A minibinder for a DUF177 domain protein

Our target is a DUF177 domain-containing protein from Peptostreptococcaceae.

Target sequence: MKISLEKLLKKEVDTLDLHFCDEIDTINYQGRNFKFTSPVKVDGKIFRAHEGLYLDCNIEFSTIDLCSRCLKEVETSILSHVKGFLVTSEEEIFEEEDTFVYNGDELDFTEIIENAFILNIPSKILCKENCKGICDKCGVNLNEAQCECFKKEENEEFIDPRLSKLKDFFKNS

Starting binder: GFQEIIEEFLKKFEKKAKKAKNYEELDLLHRKYQFKFKAYIKRRFAKLGLPESEKEKVIEEFNEKIDELFEIFALLLALSQ

The predicted pose of the binder on its target:
Amino acid sequence: MKISLEKLLKKEVDTLDLHFCDEIDTINYQGRNFKFTSPVKVDGKIFRAHEGLYLDCNIEFSTIDLCSRCLKEVETSILSHVKGFLVTSEEEIFEEEDTFVYNGDELDFTEIIENAFILNIPSKILCKENCKGICDKCGVNLNEAQCECFKKEENEEFIDPRLSKLKDFFKNS
Amino acid sequence: GFQEIIEEFLKKFEKKAKKAKNYEELDLLHRKYQFKFKAYIKRRFAKLGLPESEKEKVIEEFNEKIDELFEIFALLLALSQ
Repeated sequence: MKISLEKLLKKEVDTLDLHFCDEIDTINYQGRNFKFTSPVKVDGKIFRAHEGLYLDCNIEFSTIDLCSRCLKEVETSILSHVKGFLVTSEEEIFEEEDTFVYNGDELDFTEIIENAFILNIPSKILCKENCKGICDKCGVNLNEAQCECFKKEENEEFIDPRLSKLKDFFKNS
Repeated sequence: GFQEIIEEFLKKFEKKAKKAKNYEELDLLHRKYQFKFKAYIKRRFAKLGLPESEKEKVIEEFNEKIDELFEIFALLLALSQ
């Protein structure tokens, strides 16, 4: 989504209101592919501050991903508050401040939206606070059922007397 | 070259990482610098008309180095908590 900065740059207005949707379907980050369930919503403004043009907006994401523990699908609503100065590619250097690059009189929000999403992804996505996960052996969801994979009947409700003697042997060493 | 740019971004990350108060702040800083470097290199390669394979190589090298620094600072935070 490209936004014209022409009226701001020509000083015809002091503020440009932002209210639009972007049709980005997915974002890839660290080998994960995040899918959006609705268009990305952008709402805010660009205005002239003392040091230049300043972006101040909210970006709302609706995404679906897998729970980190049980792999159940989880819908997540993420709200990112984005702010910083607009700079040209010629002004772009290793600045420590949040800045966004524009070309000529246009601002491309694609990079801004991607950055906003990446900075607001939780480090771990859980379907619920105390998700029990899945069984490593059979894959059953431990939140919904009990797993008997560790309740093997080893004919072993019986303790071998020789093991008892080994225990005594190690105690005397 | 790109080695100098990598080193400058890593130096800026390191300076800010020393001030991070907790793992969450450090993690956000890590994500921010990975994205910032990738975006900068994409624009540089487009300007210079350089090949895609070289761009990916430079980005991967940076990601490896910043991941290493991130792990060091994450450990230091864990020991101070």

The site combines an acidic stretch, the target's E90 to E97, which includes the hydrophobic F94, with a helix bearing E111, E114, N115, I118 and L119. Our 81-residue binder meets it with its first two helices. Every structure and outcome here is predicted by a model, not measured. Mutations always belong to the binder, and each candidate is built on and compared with the best so far, the working design.

1. We begin with Q34F and F35W, in helix 2. Q34 grazes the target's Y29 and Q30, while F35 rests on E111, E114, N115 and I118. In silico, the pair should raise affinity greatly, and we keep both. The pose shifts: F34 packs against the target's Y29 and I118, and W35 adds contact with F100 and a hydrogen bond to E111's backbone. Both probably bury more surface, though we cannot divide the credit.

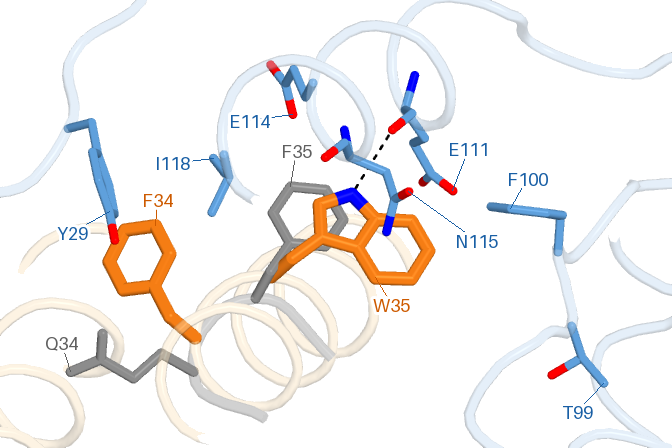
Q34F and F35W near the target's Y29, F100, E111 and I118, with old side chains gray, new ones orange and target residues blue. Throughout, dashed lines are the polar contacts of just the one model drawn; the text counts only contacts that most of the models share.

2. Next come W35F and K42R. W35 sits against the target's helix and F100, and K42 forms a salt bridge with E114. Together they give a predicted affinity that is badly compromised. R42 keeps the bridge, but F35 loses F100, I118 and the backbone bond. Suspicion falls on the smaller ring, which has no NH to donate.

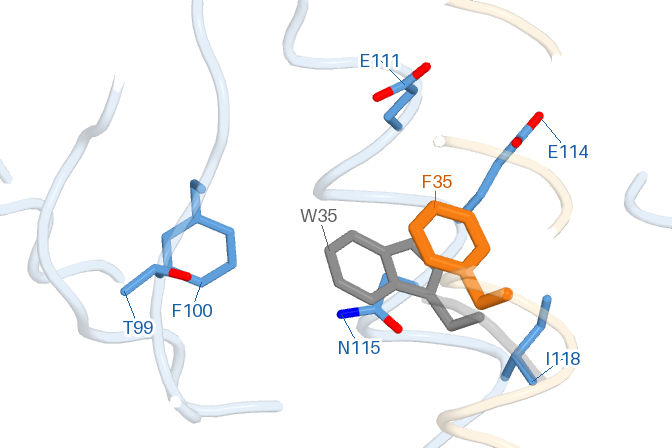
W35F beside the target's F100, E111 and I118.

3. Consider H30K, W35F and K36R. The binder's H30 brushes the target's Q30, W35 sits as before, and K36 bonds to the backbone of F94 and E96. Expected affinity is sharply lowered. No reliable pose emerges, so the contacts cannot tell us why.

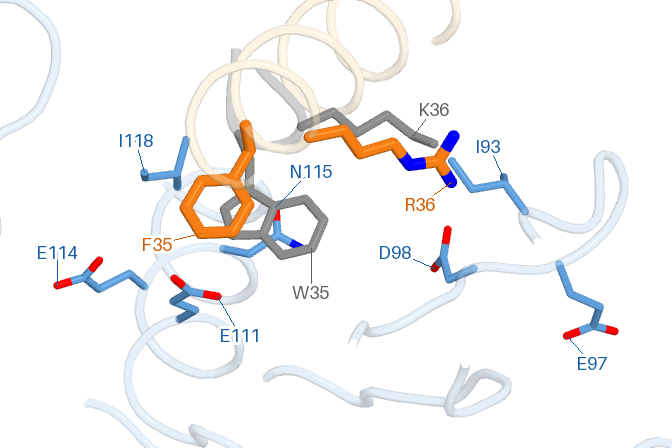
W35F and K36R near the target's I93, E97, E111 and I118.

4. Now we pair E8Q with W35F. In helix 1, E8 touches the target's F94, while W35 spans F100 to I118. Computed affinity stands far below that of the working design. The pose moves, and Q8 still touches F94, but F35 retains only E111 and N115. Losing tryptophan is the common thread of these setbacks, although it never changes alone.

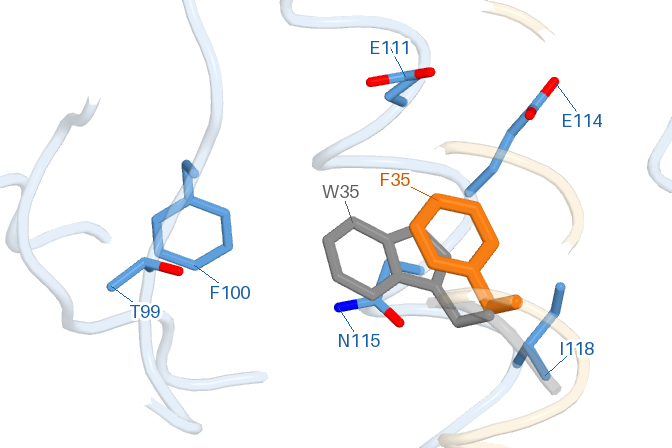
W35F with the target's F100, E111, N115 and I118.

5. E8T and Y40G change two residues that lie against the target's F94. The model suggests they leave affinity lower than before. T8 makes no lasting contact, G40 only skims E92, and the binder's K12 also leaves F94. Shorter residues probably uncover that ring, and glycine may loosen the helix.

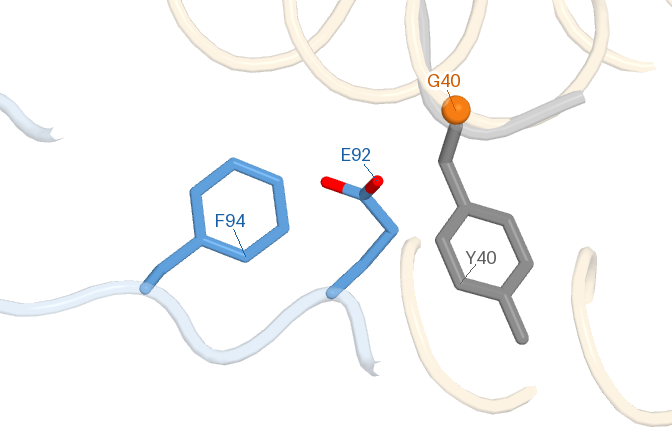
Y40G near the target's E92 and F94.

6. With K36L and K38R, we alter one lysine bonded to the target's F94 and E96 backbone and another that hardly reaches N28 and E114. In silico, affinity should fall steeply. R38 gains a salt bridge with E114, but L36 merely brushes I93. Leucine's side chain cannot donate hydrogen bonds, a loss the new bridge apparently fails to repay.

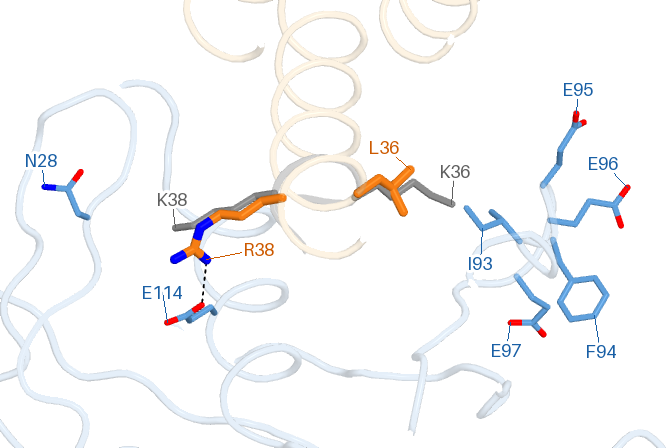
K36L and K38R near the target's I93, F94, E96 and E114.

7. Take E8D and K32A. E8 touches the target's F94, while K32 pairs with E97 and leans on L119. The resulting affinity is predicted to be severely compromised, and the model cannot place the binder with confidence. Alanine offers neither lysine's charge nor its reach, though the shorter aspartate may share the blame.

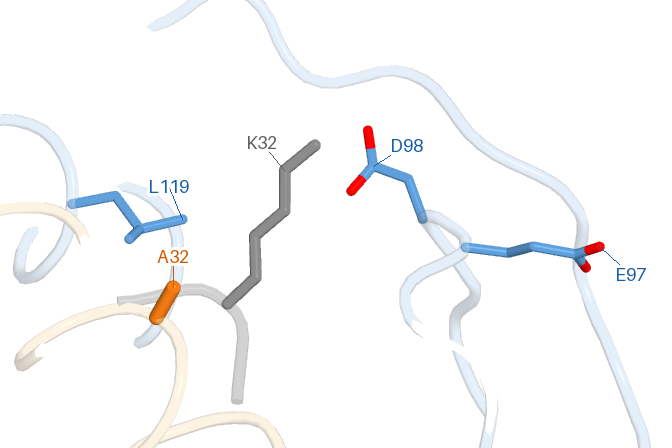
K32A beside the target's E97, D98 and L119.

8. Consider E8D, K12R and K42L. E8 and K12 meet the target's F94, K12 also meets E95, and K42 pairs with E114. Modelled affinity is greatly lowered, with no dependable pose. Losing a positive charge beside E114 is a plausible but unproven cause.

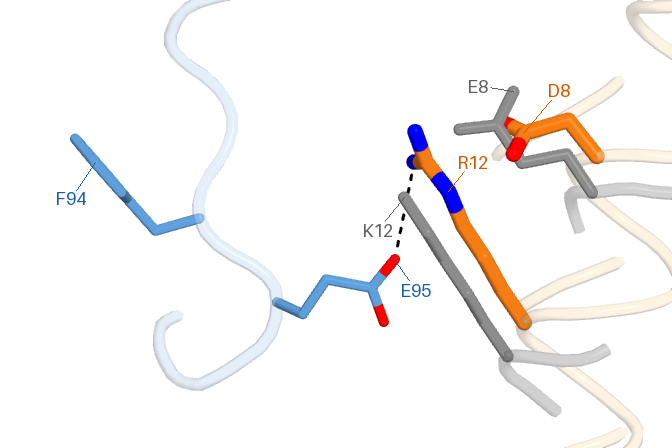
K12R and E8D near the target's F94 and E95.

9. Now try E8Q, K12Y and R44Q. E8 touches the target's F94, K12 touches F94 and E95, and R44 has no stable partner. Predicted affinity stands above that of the working design, so all three go forward. Q8 and Y12 keep those contacts, and Q44 just reaches E90. The binder's K15 now pairs with E95, and its Y33 bonds to F94's backbone. An aromatic neighbour may suit F94, and removing E8's charge may help near so many acids.

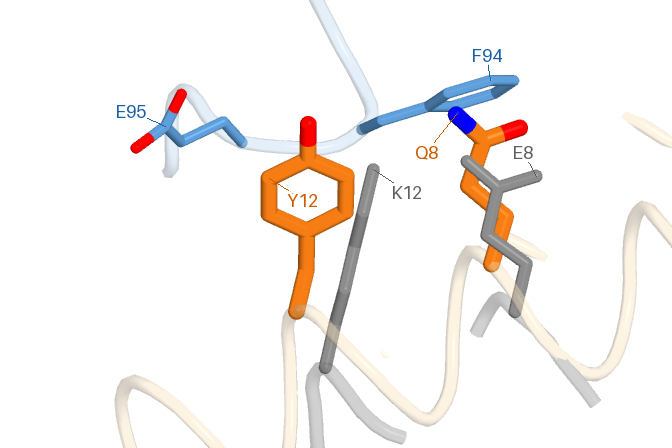
K12Y and E8Q beside the target's F94 and E95.

10. Y12R, K16E and Y40W come next. Y12 lies on the target's F94 and E95, K16 holds E95's backbone and E97's charge, and Y40 rests on E90, I93 and F94. The model suggests affinity ends up much lower. R12 and W40 make only glancing contacts, and E16 has no steady one. Glutamate facing an acidic loop is probably repelled, and tryptophan may fit poorly.

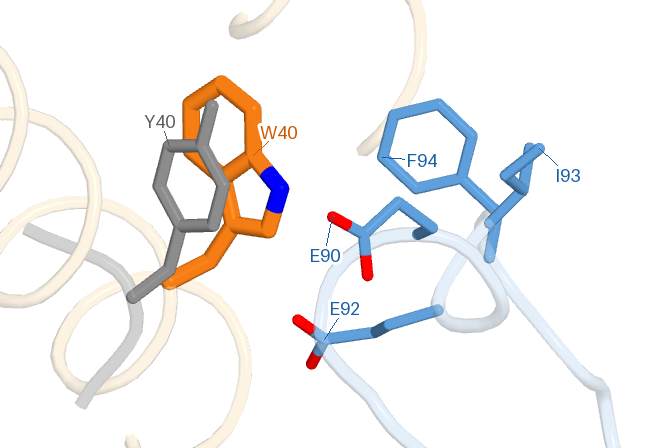
Y40W near the target's E90, E92, I93 and F94.

11. Here we have Y12T, K36F and Y40L. Both tyrosines touch the target's F94, and K36 now bonds to the backbone of I93 and E96. In silico, these should lower affinity drastically. The pose is uncertain, but removing two rings and a hydrogen-bond donor plausibly loosens the hold on this stretch.

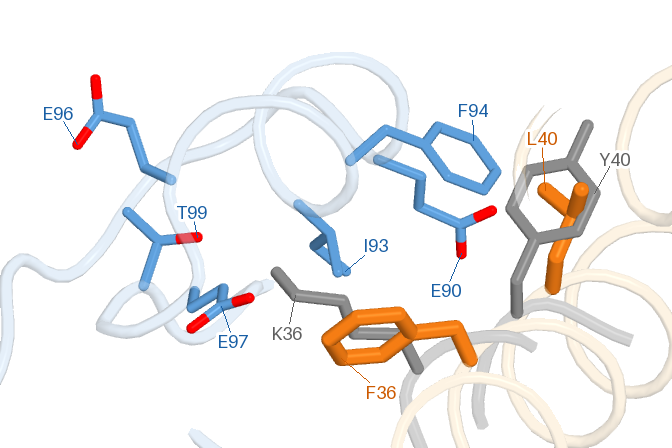
K36F and Y40L near the target's I93, F94 and E96.

12. Turn to D27K and R43W. D27 scarcely meets the target's S123, whereas R43 forms salt bridges with E90 and E111 and packs on V101. The pair gives an expected affinity that is heavily compromised, without a trustworthy pose. Neutral tryptophan cannot pair with those acids, making it the likelier cause.

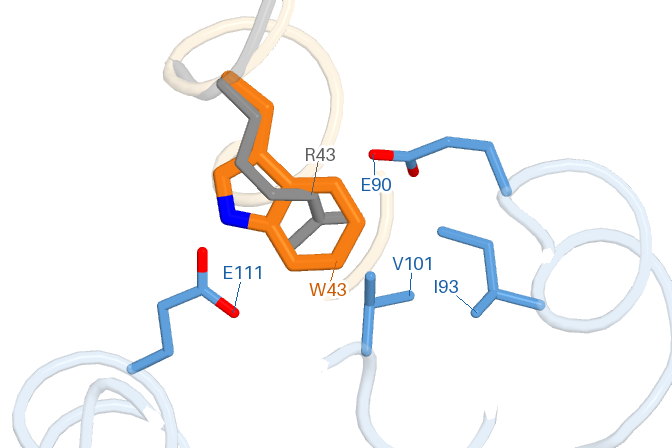
R43W, laid onto the earlier design's pose, near the target's E90, V101 and E111.

13. Consider F9Y, L29F and R31N. F9 touches the target's F94, and the binder's L29 grazes E97. R31 bonds to S123 and the backbone of I118 and I121, while resting on I118 and L119. Predicted affinity is markedly lowered, and the placement is unresolved. Asparagine is probably too short for arginine's network, though the other mutations may contribute.

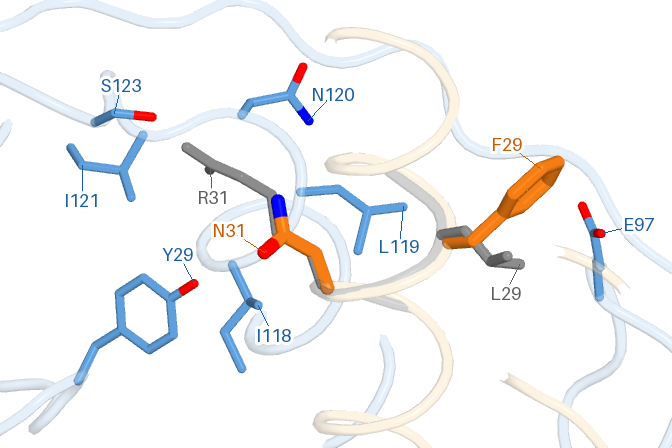
R31N and L29F, laid onto the earlier design's pose, near the target's E97, I118, I121 and S123.

14. We now combine Y12R and Y33M. Y12 packs against the target's F94 and E95, and Y33 bonds to F94's backbone. Computed affinity stands about level with that of the working design, which we retain. M33 has no steady contact, but R12 keeps the packing and bonds to F94's backbone itself, perhaps compensating. So arginine here need not explain the earlier losses.

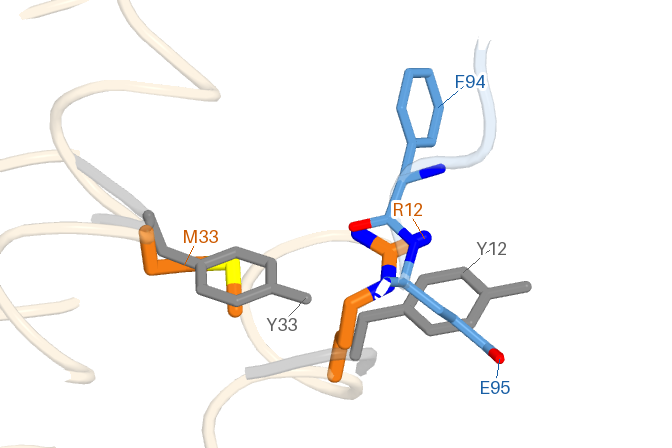
Y12R and Y33M beside the target's F94 and E95.

15. E64R and D67N lie in helix 3, where neither original residue holds steady contact with the target. The model suggests they leave affinity higher than before, and we adopt both. N67 and the binder's unchanged N63 now hydrogen-bond to the target's Q30. R64 finds no lasting partner, although shedding negative charge may help against an acidic target.

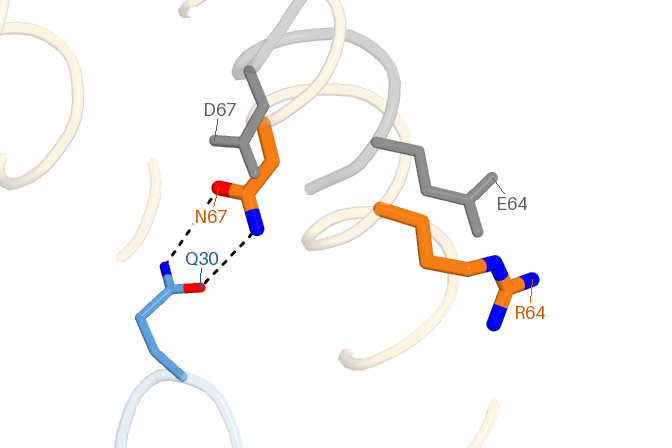
D67N and E64R near the target's Q30.

16. Take R31E and Q44H. R31 holds the target's I118, I121 and S123, and Q44 now bonds to E90. In silico, affinity should drop sharply, and no convincing pose appears. Glutamate cannot donate arginine's hydrogen bonds, a likely cause, though Q44H is not tested separately.

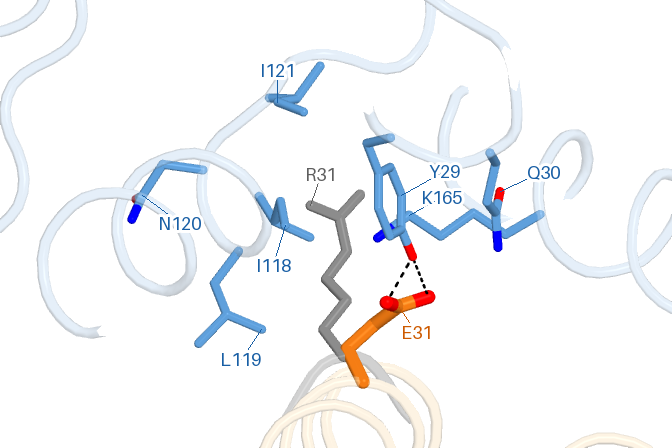
R31E near the target's I118, L119, N120 and I121.

The best design is candidate 15, carrying E8Q, K12Y, Q34F, F35W, R44Q, E64R and D67N. It is predicted to bind far better than the start, with a confidently modelled interface.

Final sequence: GFQEIIEQFLKYFEKKAKKAKNYEELDLLHRKYFWKFKAYIKRQFAKLGLPESEKEKVIEEFNRKINELFEIFALLLALSQ

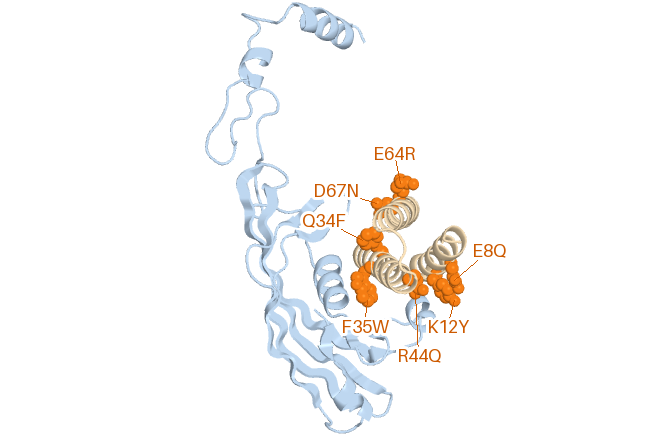
The final complex, with the target pale blue, the binder pale orange and side chains that differ from the start as orange spheres.

So what does this target want? Since mutations always come in groups, our advice on single positions is inference. The predictions favor a hydrophobic centre, with the binder's W35 against the target's F100 and adjoining helix, and F34 against Y29 and I118. They favor covering the target's F94 with the binder's Q8, F9 and a large residue at 12, either tyrosine or, alongside M33, arginine.

Around that centre, they favor positive side chains: the binder's K16 and K32 for the target's E97, K42 for E114, and R43 for E90 and E111. The binder's R31 and K36 supply hydrogen bonds to the target's backbone, and its N63 and N67 reach Q30.

They disfavor candidates that shrink W35, replace R31, K36 or Y40, put an acid at 16, or remove the positive charges facing the target's glutamates.